# Mutating a minibinder against an acetyltransferase

The target is an acetyltransferase from Alphaproteobacteria: MILRLTESRFDAALEDLTEILHACVQDGASIGFILPFSPDQARIYWQARVQPDVQSGALDLFVFYENERILGTVQLIPAAMPNQPHRADVAKLLVHPKARRQGLGRSLMVALQDRAIQLGRTLLVLDTRSSDPSRILYQSMGFQIAGEIPNYCRNPFRDRLEPTTYMFKNLG

The starting minibinder has 83 residues: SNLNAVLDRESNQRLLRRLRRFFKRIGINDTEPVLEAIDKKAGKITVREILKFFKFFFKLSPEAEKELERIMEDEVREHKRRQ

Predicted structure:
């Protein structure tokens, strides 16, 4: 079951969200963090960076709930600038490494797209590390490649810079 | 025991209306994302799974939890009676 998480329900999800982020970074995900990365640093990200934006309405947070656990998440971030009322960013599509099953990431993206349509956000934009398999998921869902930027971010092991691929989808 | 039932669309809609009234009555006003998620799962999720979902995200008093269970049990009985 996929839920758009309100600020009042955020604390119920916090432990599982912390574990998902920590486990993904330990597994080498390129999502804005580098090793060493502690569980406390992961918790601070959710509490300091995400929770306030959920409260203000700047960010819609989706979670994949199953059997008293949260196994995945994704963020829809409507563009704030007045000349972009139709655009939103997709960020932090995460599935716990131990729960990598067909369809969790796709299910989260479907829920996110439905919400974007409700909000009148018909242009979705994201970037993903060019080597990440998530690029294949996004292409299968109708996202198109806009371009690649070399040396965009540091590998989580801090041994090299890696390119990112920007992608977009028109929903209507 | 009857909470293992999967409600049809009509029964699920009846449950959602009762849940909306119940949560409003006890002062919980952020239920629409949860009710929407349950609506999308109509015919695919047991009443017990719905109850567990509310218990996971909502810190209800023991009295409120008992009333929530009673509402769900009542809807399962009504669903079976209409079968």
């Amino acid at each position: 079951m996929i839920l758009r998480l309100t600020e009042s329900r955020f604390d119920a999800a916090l432990e599982d969200l912390t574990e998902i982020l920590h486990a993904c970074v330990q597994d080498g995900a390129s999502i804005g963090f580098i090793l060493p990365f502690s569980p406390d640093q992961a918790r601070i990200y959710w509490q300091a960076r995400v929770q306030p934006d959920v409260q203000s309405g700047a960010l819609d947070l989706f979670v994949f709930y199953e059997n008293e656990r949260i196994l995945g998440t994704v963020q829809l971030i409507p563009a704030a600038m007045p000349n972009q009322p139709h655009r939103a960013d997709v960020a932090k599509l995460l599935v716990h490494p131990k729960a990598r099953r067909q369809g969790l990431g796709r299910s989260l993206m479907v829920a996110l797209q439905d919400r974007a349509i409700q909000l009148g956000r018909t242009l979705l934009v994201l970037d993903t590390r060019s080597s990440d398999p998530s690029r294949i998921l996004y292409q299968s869902m109708g996202f198109q490649i806009a371009g690649e930027i070399p040396n965009y971010c540091r590998n989580p092991f801090r041994d090299r810079l890696e390119p990112t691929t920007y992608m977009f989808k028109n929903l209507g | 025991s009857n909470l293992n039932a999967v409600l049809d669309r009509e029964s699920n809609q009846r449950l959602l209306r009762r849940l909306r009234r119940f949560f409003k009555r006890i002062g919980i006003n952020d239920t629409e994302p949860v009710l929407e998620a349950i609506d999308k799962k109509a015919g695919k999720i047991t009443v017990r799974e719905i109850l567990k979902f509310f218990k996971f995200f909502f810190k209800l008093s023991p009295e409120a939890e008992k009333e929530l269970e009673r509402i769900m049990e009542d809807e399962v009985r009504e669903h079976k009676r209409r079968q």

The site centers on the target's strands, where Met1, Leu3, Tyr65 and Ile70 form a largely hydrophobic patch with the loop residue Leu5. Around it lie polar and charged target residues, including Arg4, Thr6, Arg9, Glu68 and Asp114.

Each round mutates the best design so far, called the template, and is compared with it. All structures and changes in binding are computed, not measured.

## Round 1: proline 33 to tyrosine, phenylalanine 56 to tryptophan, phenylalanine 57 to threonine

The binder's Pro33 rests on target Arg4, Phe56 on target Tyr65, Glu68 and Ile70, and Phe57 on target Leu3, Leu5, Arg9, Tyr65 and Ile70. What happens when the first two grow and the third shrinks?

The predicted loss is large, and no reliable pose emerges. Threonine may be too small to replace the ring, though any of the three mutations could contribute.

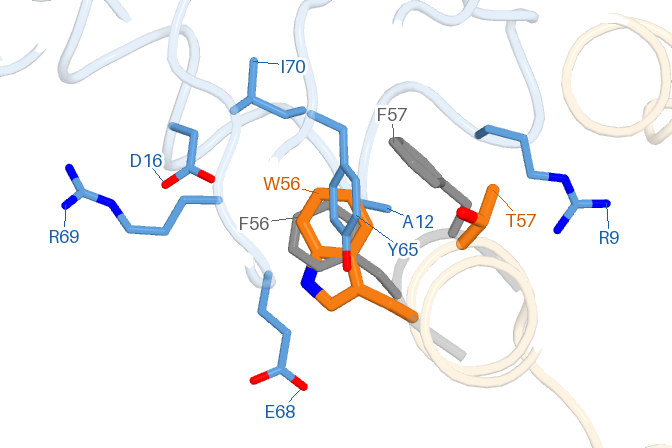
Phenylalanines 56 and 57 to tryptophan and threonine, overlaid on the template's pose near target Arg9, Tyr65 and Ile70, with old side chains gray, new ones orange and target residues blue. Only one of the repeated predictions is pictured each time, with dashes for its possible hydrogen bonds; the text goes by what most predictions agree on, which may be fewer bonds.

## Round 2: proline 33 to tryptophan, phenylalanine 57 to glutamate, lysine 59 to aspartate

Binder Pro33 meets target Arg4, while Phe57 leans on target Arg9 and Lys59 grazes it. Do two acids suit that arginine, alongside a bulkier residue 33?

The variant ranks far worse and cannot be placed with confidence. Burying glutamate among hydrophobic residues plausibly costs more than attraction to arginine repays.

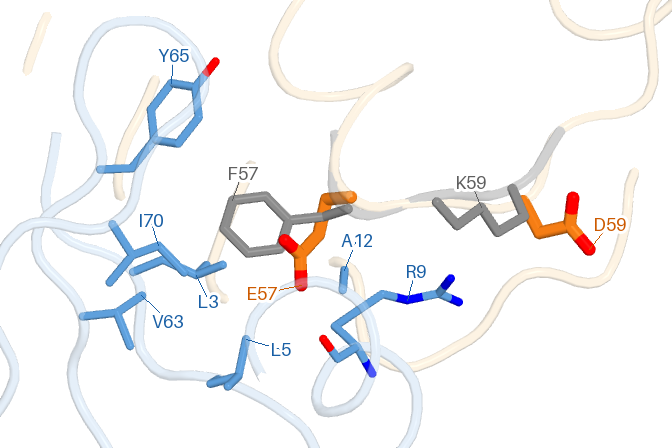
Phenylalanine 57 to glutamate and lysine 59 to aspartate, overlaid on the template's pose near target Leu3, Leu5 and Arg9.

## Round 3: proline 33 to aspartate, lysine 41 to serine, phenylalanine 56 to histidine

In the template, these binder residues lie against the target's Arg4, Met1 and Tyr65 region, respectively. How do polar replacements fare?

This is a much poorer predicted binder. Asp33 forms a salt bridge with target Arg4, and Ser41 only brushes Met1. His56 keeps target Tyr65 and hydrogen-bonds to the Ala12 backbone, but loses Glu68 and Ile70. The new polar bonds apparently cannot replace the lost packing.

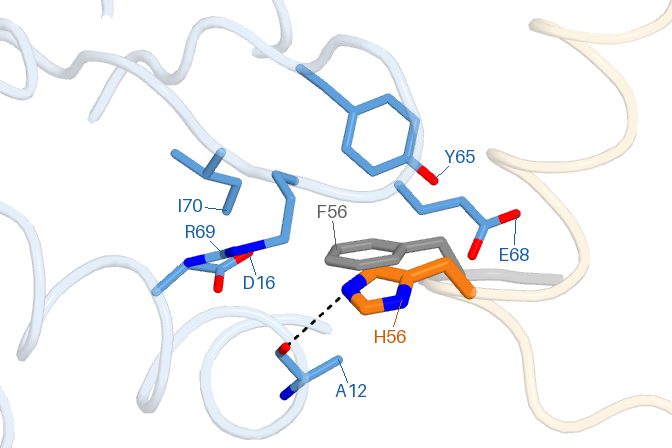
Phenylalanine 56 to histidine, with target Ala12, Tyr65, Glu68 and Ile70.

## Round 4: proline 33 to glutamine, valine 34 to leucine, lysine 52 to isoleucine

Binder Pro33 and Val34 sit on target Arg4 and Leu3, while Lys52 skims target Tyr65 and Glu68. Is there room to reshape all three?

The predicted effect is strongly negative, with no dependable pose to explain it. Leucine might crowd the interface, or proline might help shape the binder's second helix.

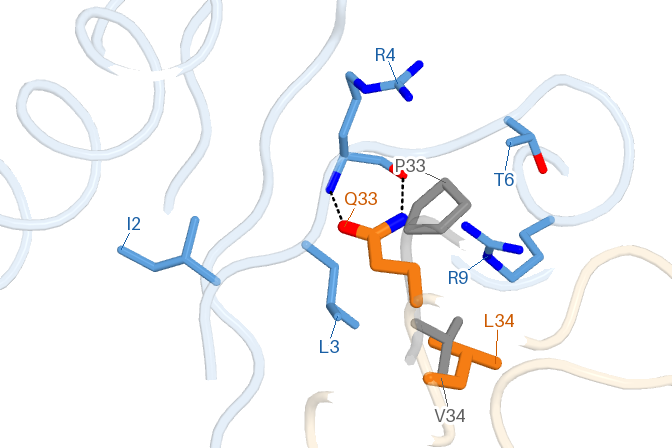
Proline 33 to glutamine and valine 34 to leucine, with target Leu3 and Arg4.

## Round 5: lysine 52 to serine

Binder Lys52 makes only glancing contact with target Tyr65 and Glu68. What does a short serine do here on its own?

It brings a large predicted loss. Ser52 hydrogen-bonds to target Tyr65, and binder Asp30 to target Ser8, but binder Asp30, Lys41 and Phe57 lose their packing against Thr6, Met1 and Arg9, respectively. The binder may be seated less snugly overall.

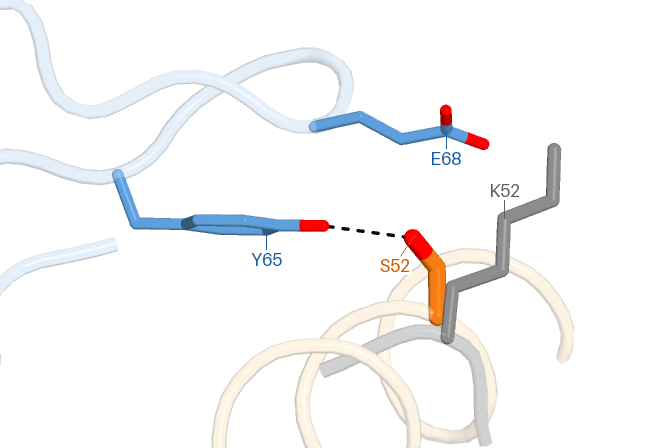
Lysine 52 to serine, beside target Tyr65 and Glu68.

## Round 6: lysine 52 to glutamine

What if the same lysine, at the fringe of target Tyr65 and Glu68, becomes glutamine, which is neutral but fairly long?

The variant ranks worse. Gln52 grazes the same two residues, so the contacts do not explain the drop.

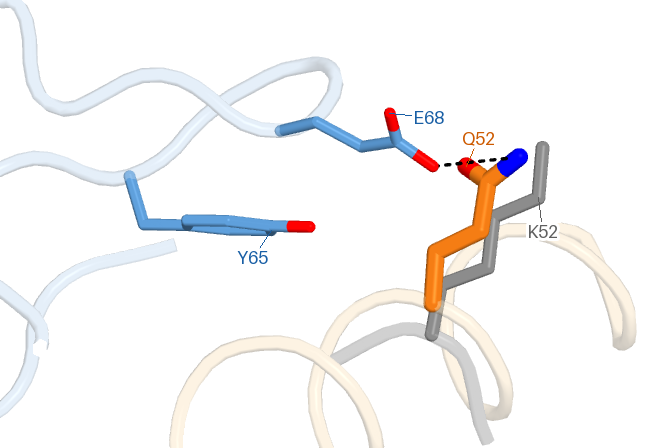
Lysine 52 to glutamine, beside target Tyr65 and Glu68.

## Round 7: phenylalanine 57 to arginine

Binder Phe57 nestles among target Leu3, Leu5, Arg9, Tyr65 and Ile70. Can arginine's long side chain take its place?

Predicted binding is far poorer, and the pose becomes uncertain. This time position 57 alone is responsible, probably because a positive charge lands on a hydrophobic patch beside the target's own Arg9.

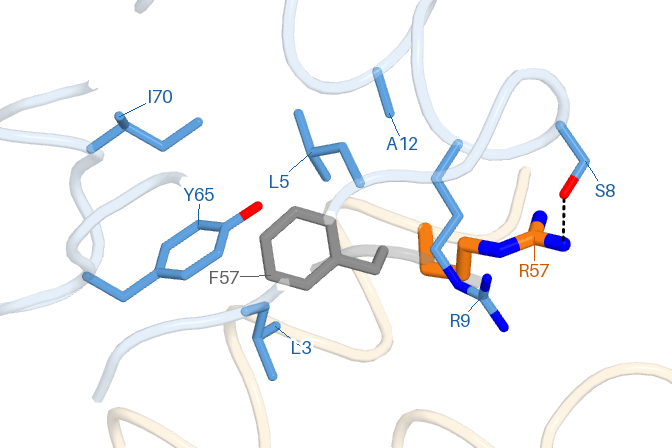
Phenylalanine 57 to arginine, with target Leu3, Leu5, Arg9 and Tyr65.

## Round 8: phenylalanine 58 to isoleucine

Phe58, in the loop after the binder's third helix, lies against target Arg9. How does a branched hydrophobic side chain compare with the ring?

The variant is a better predicted binder and becomes the template. Ile58 keeps the contact, and binder Asn29 gains a backbone hydrogen bond with Arg9. Salt bridges from binder Asp30 to target Arg9 and binder Lys40 to target Asp114 disappear. The smaller side chain may let the loops settle more comfortably around the arginine.

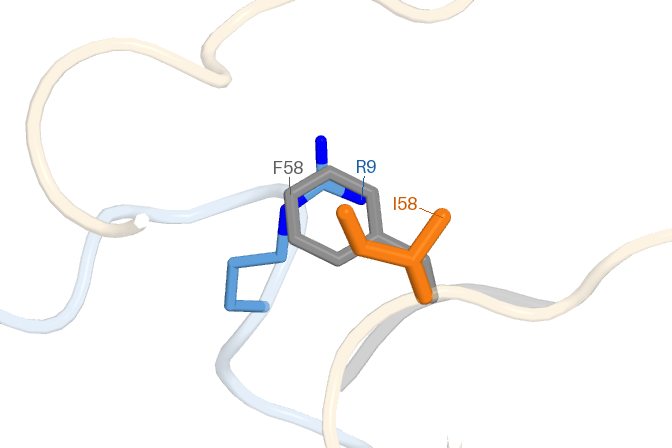
Phenylalanine 58 to isoleucine, beside target Arg9.

## Round 9: aspartate 30 to threonine, lysine 41 to glutamate, phenylalanine 57 to tyrosine

Binder Asp30 hydrogen-bonds from a loop to target Thr6, Lys41 rests on target Met1, and Phe57 covers the hydrophobic patch. What comes of altering two charges and adding a hydroxyl to the ring?

The design ranks far worse. It adopts a different pose, with Tyr57 on target Pro133, Ser134 and Leu137, Glu41 bonding to target Arg135 and Gln139, and Thr30 lacking a steady partner. Together, the mutations seem to spoil the original fit.

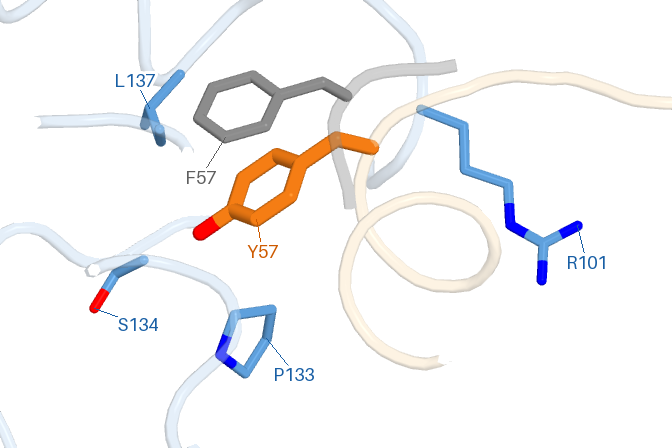
Phenylalanine 57 to tyrosine, with the template overlaid on the new pose near target Pro133, Ser134 and Leu137.

## Round 10: lysine 41 to serine, lysine 52 to serine, glutamate 75 to alanine

Binder Lys41 touches target Met1, and Lys52 now rests on target Glu68. Glu75, in the binder's fourth helix, has no lasting target contact. What does trimming all three do?

The predicted effect is sharply negative. Ser52 makes a backbone hydrogen bond with target Tyr65, while Ser41 hardly reaches Met1. Thinner packing there may matter, as may an effect of Ala75 within the binder.

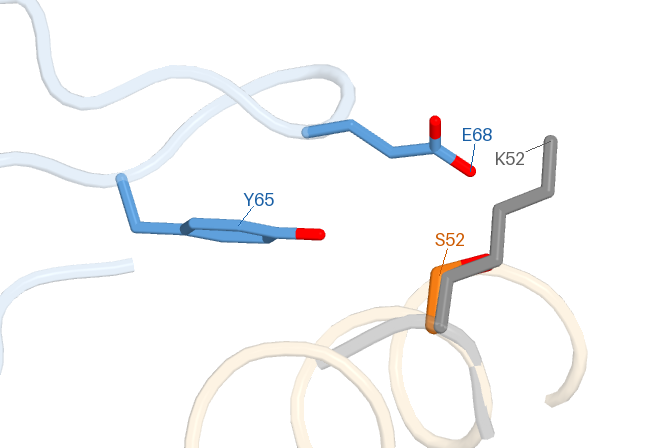
Lysine 52 to serine, with target Tyr65 and Glu68.

## Round 11: valine 34 to histidine, lysine 41 to glutamate, phenylalanine 56 to aspartate

Binder Val34 contacts target Leu3, Lys41 meets Met1, and Phe56 spans Tyr65, Glu68 and Ile70. Will this surface accept a histidine and two acids?

A large predicted loss follows, without a trustworthy pose. One likely contributor is Asp56, which removes a ring and would put negative charge near target Glu68.

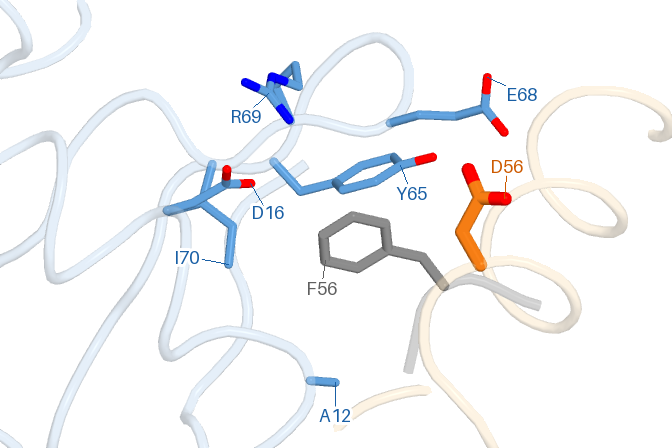
Phenylalanine 56 to aspartate, overlaid on the template's pose near target Tyr65, Glu68 and Ile70.

## Round 12: lysine 41 to serine

Lys41 reaches from the binder's second helix to target Met1. Does its length matter?

Predicted binding is about the same, and the template stays. Ser41 still touches Met1, and binder Lys40 regains its salt bridge with target Asp114, so the long side chain at 41 appears dispensable.

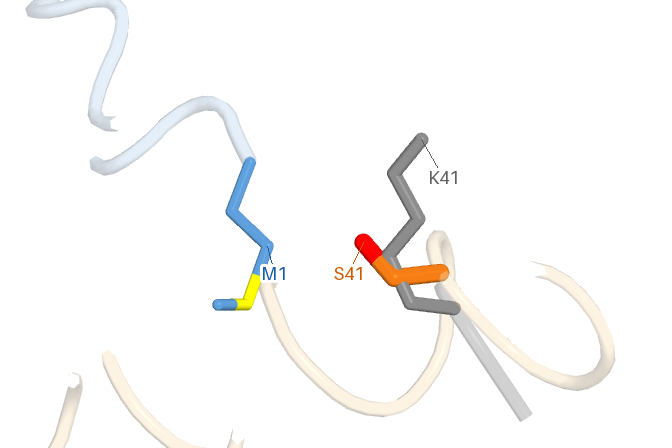
Lysine 41 to serine, beside target Met1.

## Round 13: isoleucine 45 to valine, phenylalanine 56 to lysine, glutamate 78 to arginine

Binder Ile45 touches target Met1, Phe56 covers target Tyr65, Glu68 and Ile70, and Glu78, in the fourth helix, has no regular target partner. How do a smaller residue 45 and two positive charges fare?

The result is a far poorer predicted binder with no clear pose. Losing the Phe56 ring is a plausible cause, although it is not tested alone.

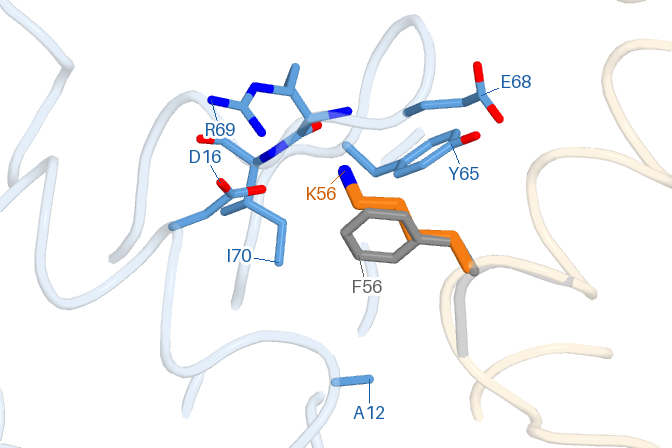
Phenylalanine 56 to lysine, overlaid on the template's pose near target Tyr65, Glu68 and Ile70.

## Round 14: isoleucine 45 to valine

Ile45 sits in a binder loop against target Met1. What if it alone is shortened by one carbon?

The predicted effect is roughly neutral, so the template is unchanged. Val45 has no steady target contact, suggesting that this touch contributes little here.

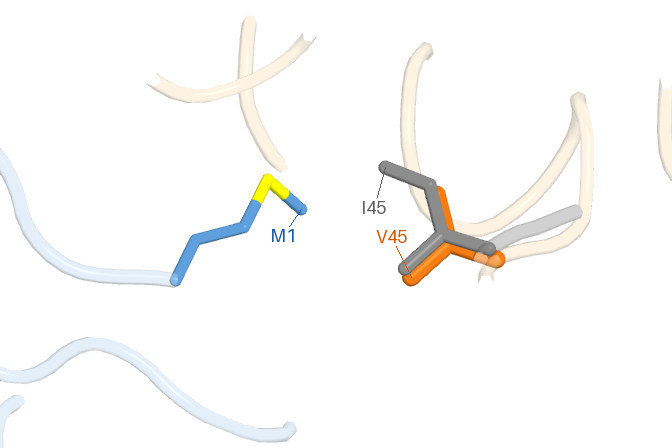
Isoleucine 45 to valine, near target Met1.

## Round 15: lysine 41 to serine, isoleucine 45 to valine, lysine 52 to serine

Binder Lys41 and Ile45 both meet target Met1, while Lys52 lies on target Glu68. What happens when they shrink together?

The combination yields a predicted gain and becomes the template. Binder Ser41, Val45 and now Ile50 all contact Met1, and Ser52 makes side-chain and backbone hydrogen bonds with target Tyr65. Binder Glu49 bonds to the backbone of target Asn67, and Lys40 pairs with target Asp114.

None of these mutations helps alone, and Ser52 features in two large predicted losses. Perhaps its hydrogen bonds pay off only when packing around Met1 holds, as it does here but not in rounds 5 and 10.

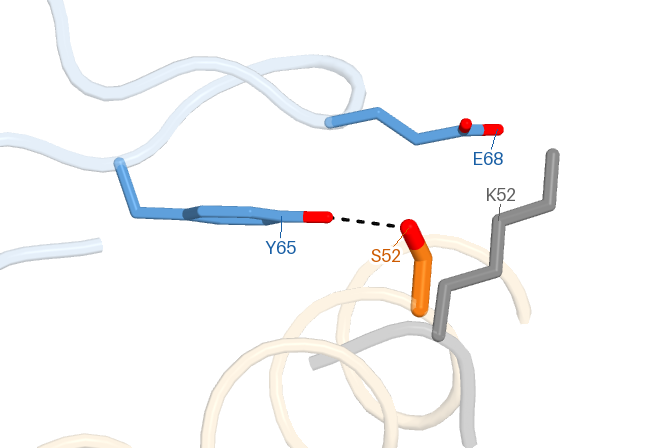
Lysine 52 to serine, next to target Tyr65 and Glu68.

## The resulting design

The round 15 design is the best overall and a far better predicted binder than the start. It carries Ser41, Val45, Ser52 and Ile58, and its interface is modelled with confidence: SNLNAVLDRESNQRLLRRLRRFFKRIGINDTEPVLEAIDKSAGKVTVREILSFFKFFIKLSPEAEKELERIMEDEVREHKRRQ

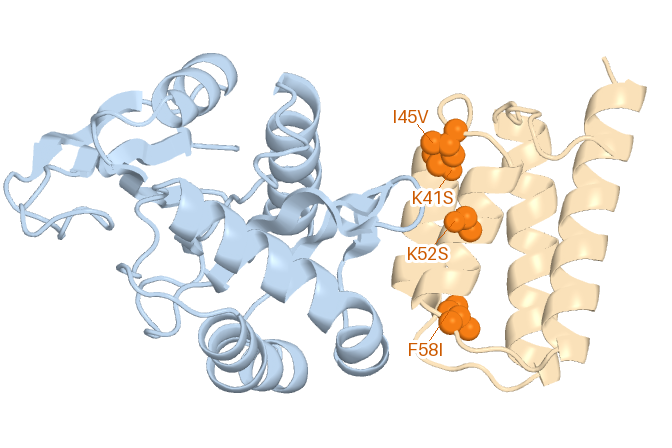
The final complex, with the target pale blue, the binder pale orange and the mutated side chains as orange spheres.

## What this target wants from a binder

The predictions favor an aromatic core, with binder Phe53, Phe56 and Phe57 covering target Met1, Leu3, Leu5, Val63, Tyr65 and Ile70. The evidence is firmest for Phe57. Phe56 changes only alongside other residues, and the case for Phe53 rests on its contacts.

Around that core, they favor isoleucine over phenylalanine at binder position 58, against target Arg9, and small side chains at 41, 45 and 52 as a set. The modelled rim is mostly polar: binder Asn29 and Asp30 hydrogen-bond to the target's Thr6 to Arg9 stretch, Glu49 reaches target Asn67, and Lys40 pairs with target Asp114.

The predictions argue against charged or small polar residues at binder positions 56 and 57, and against swapping Lys52 alone for serine or glutamine. Binder Pro33 is safest kept, since every combination replacing it ranks far worse. Above all, they disfavor giving up hydrophobic packing for an extra hydrogen bond or salt bridge.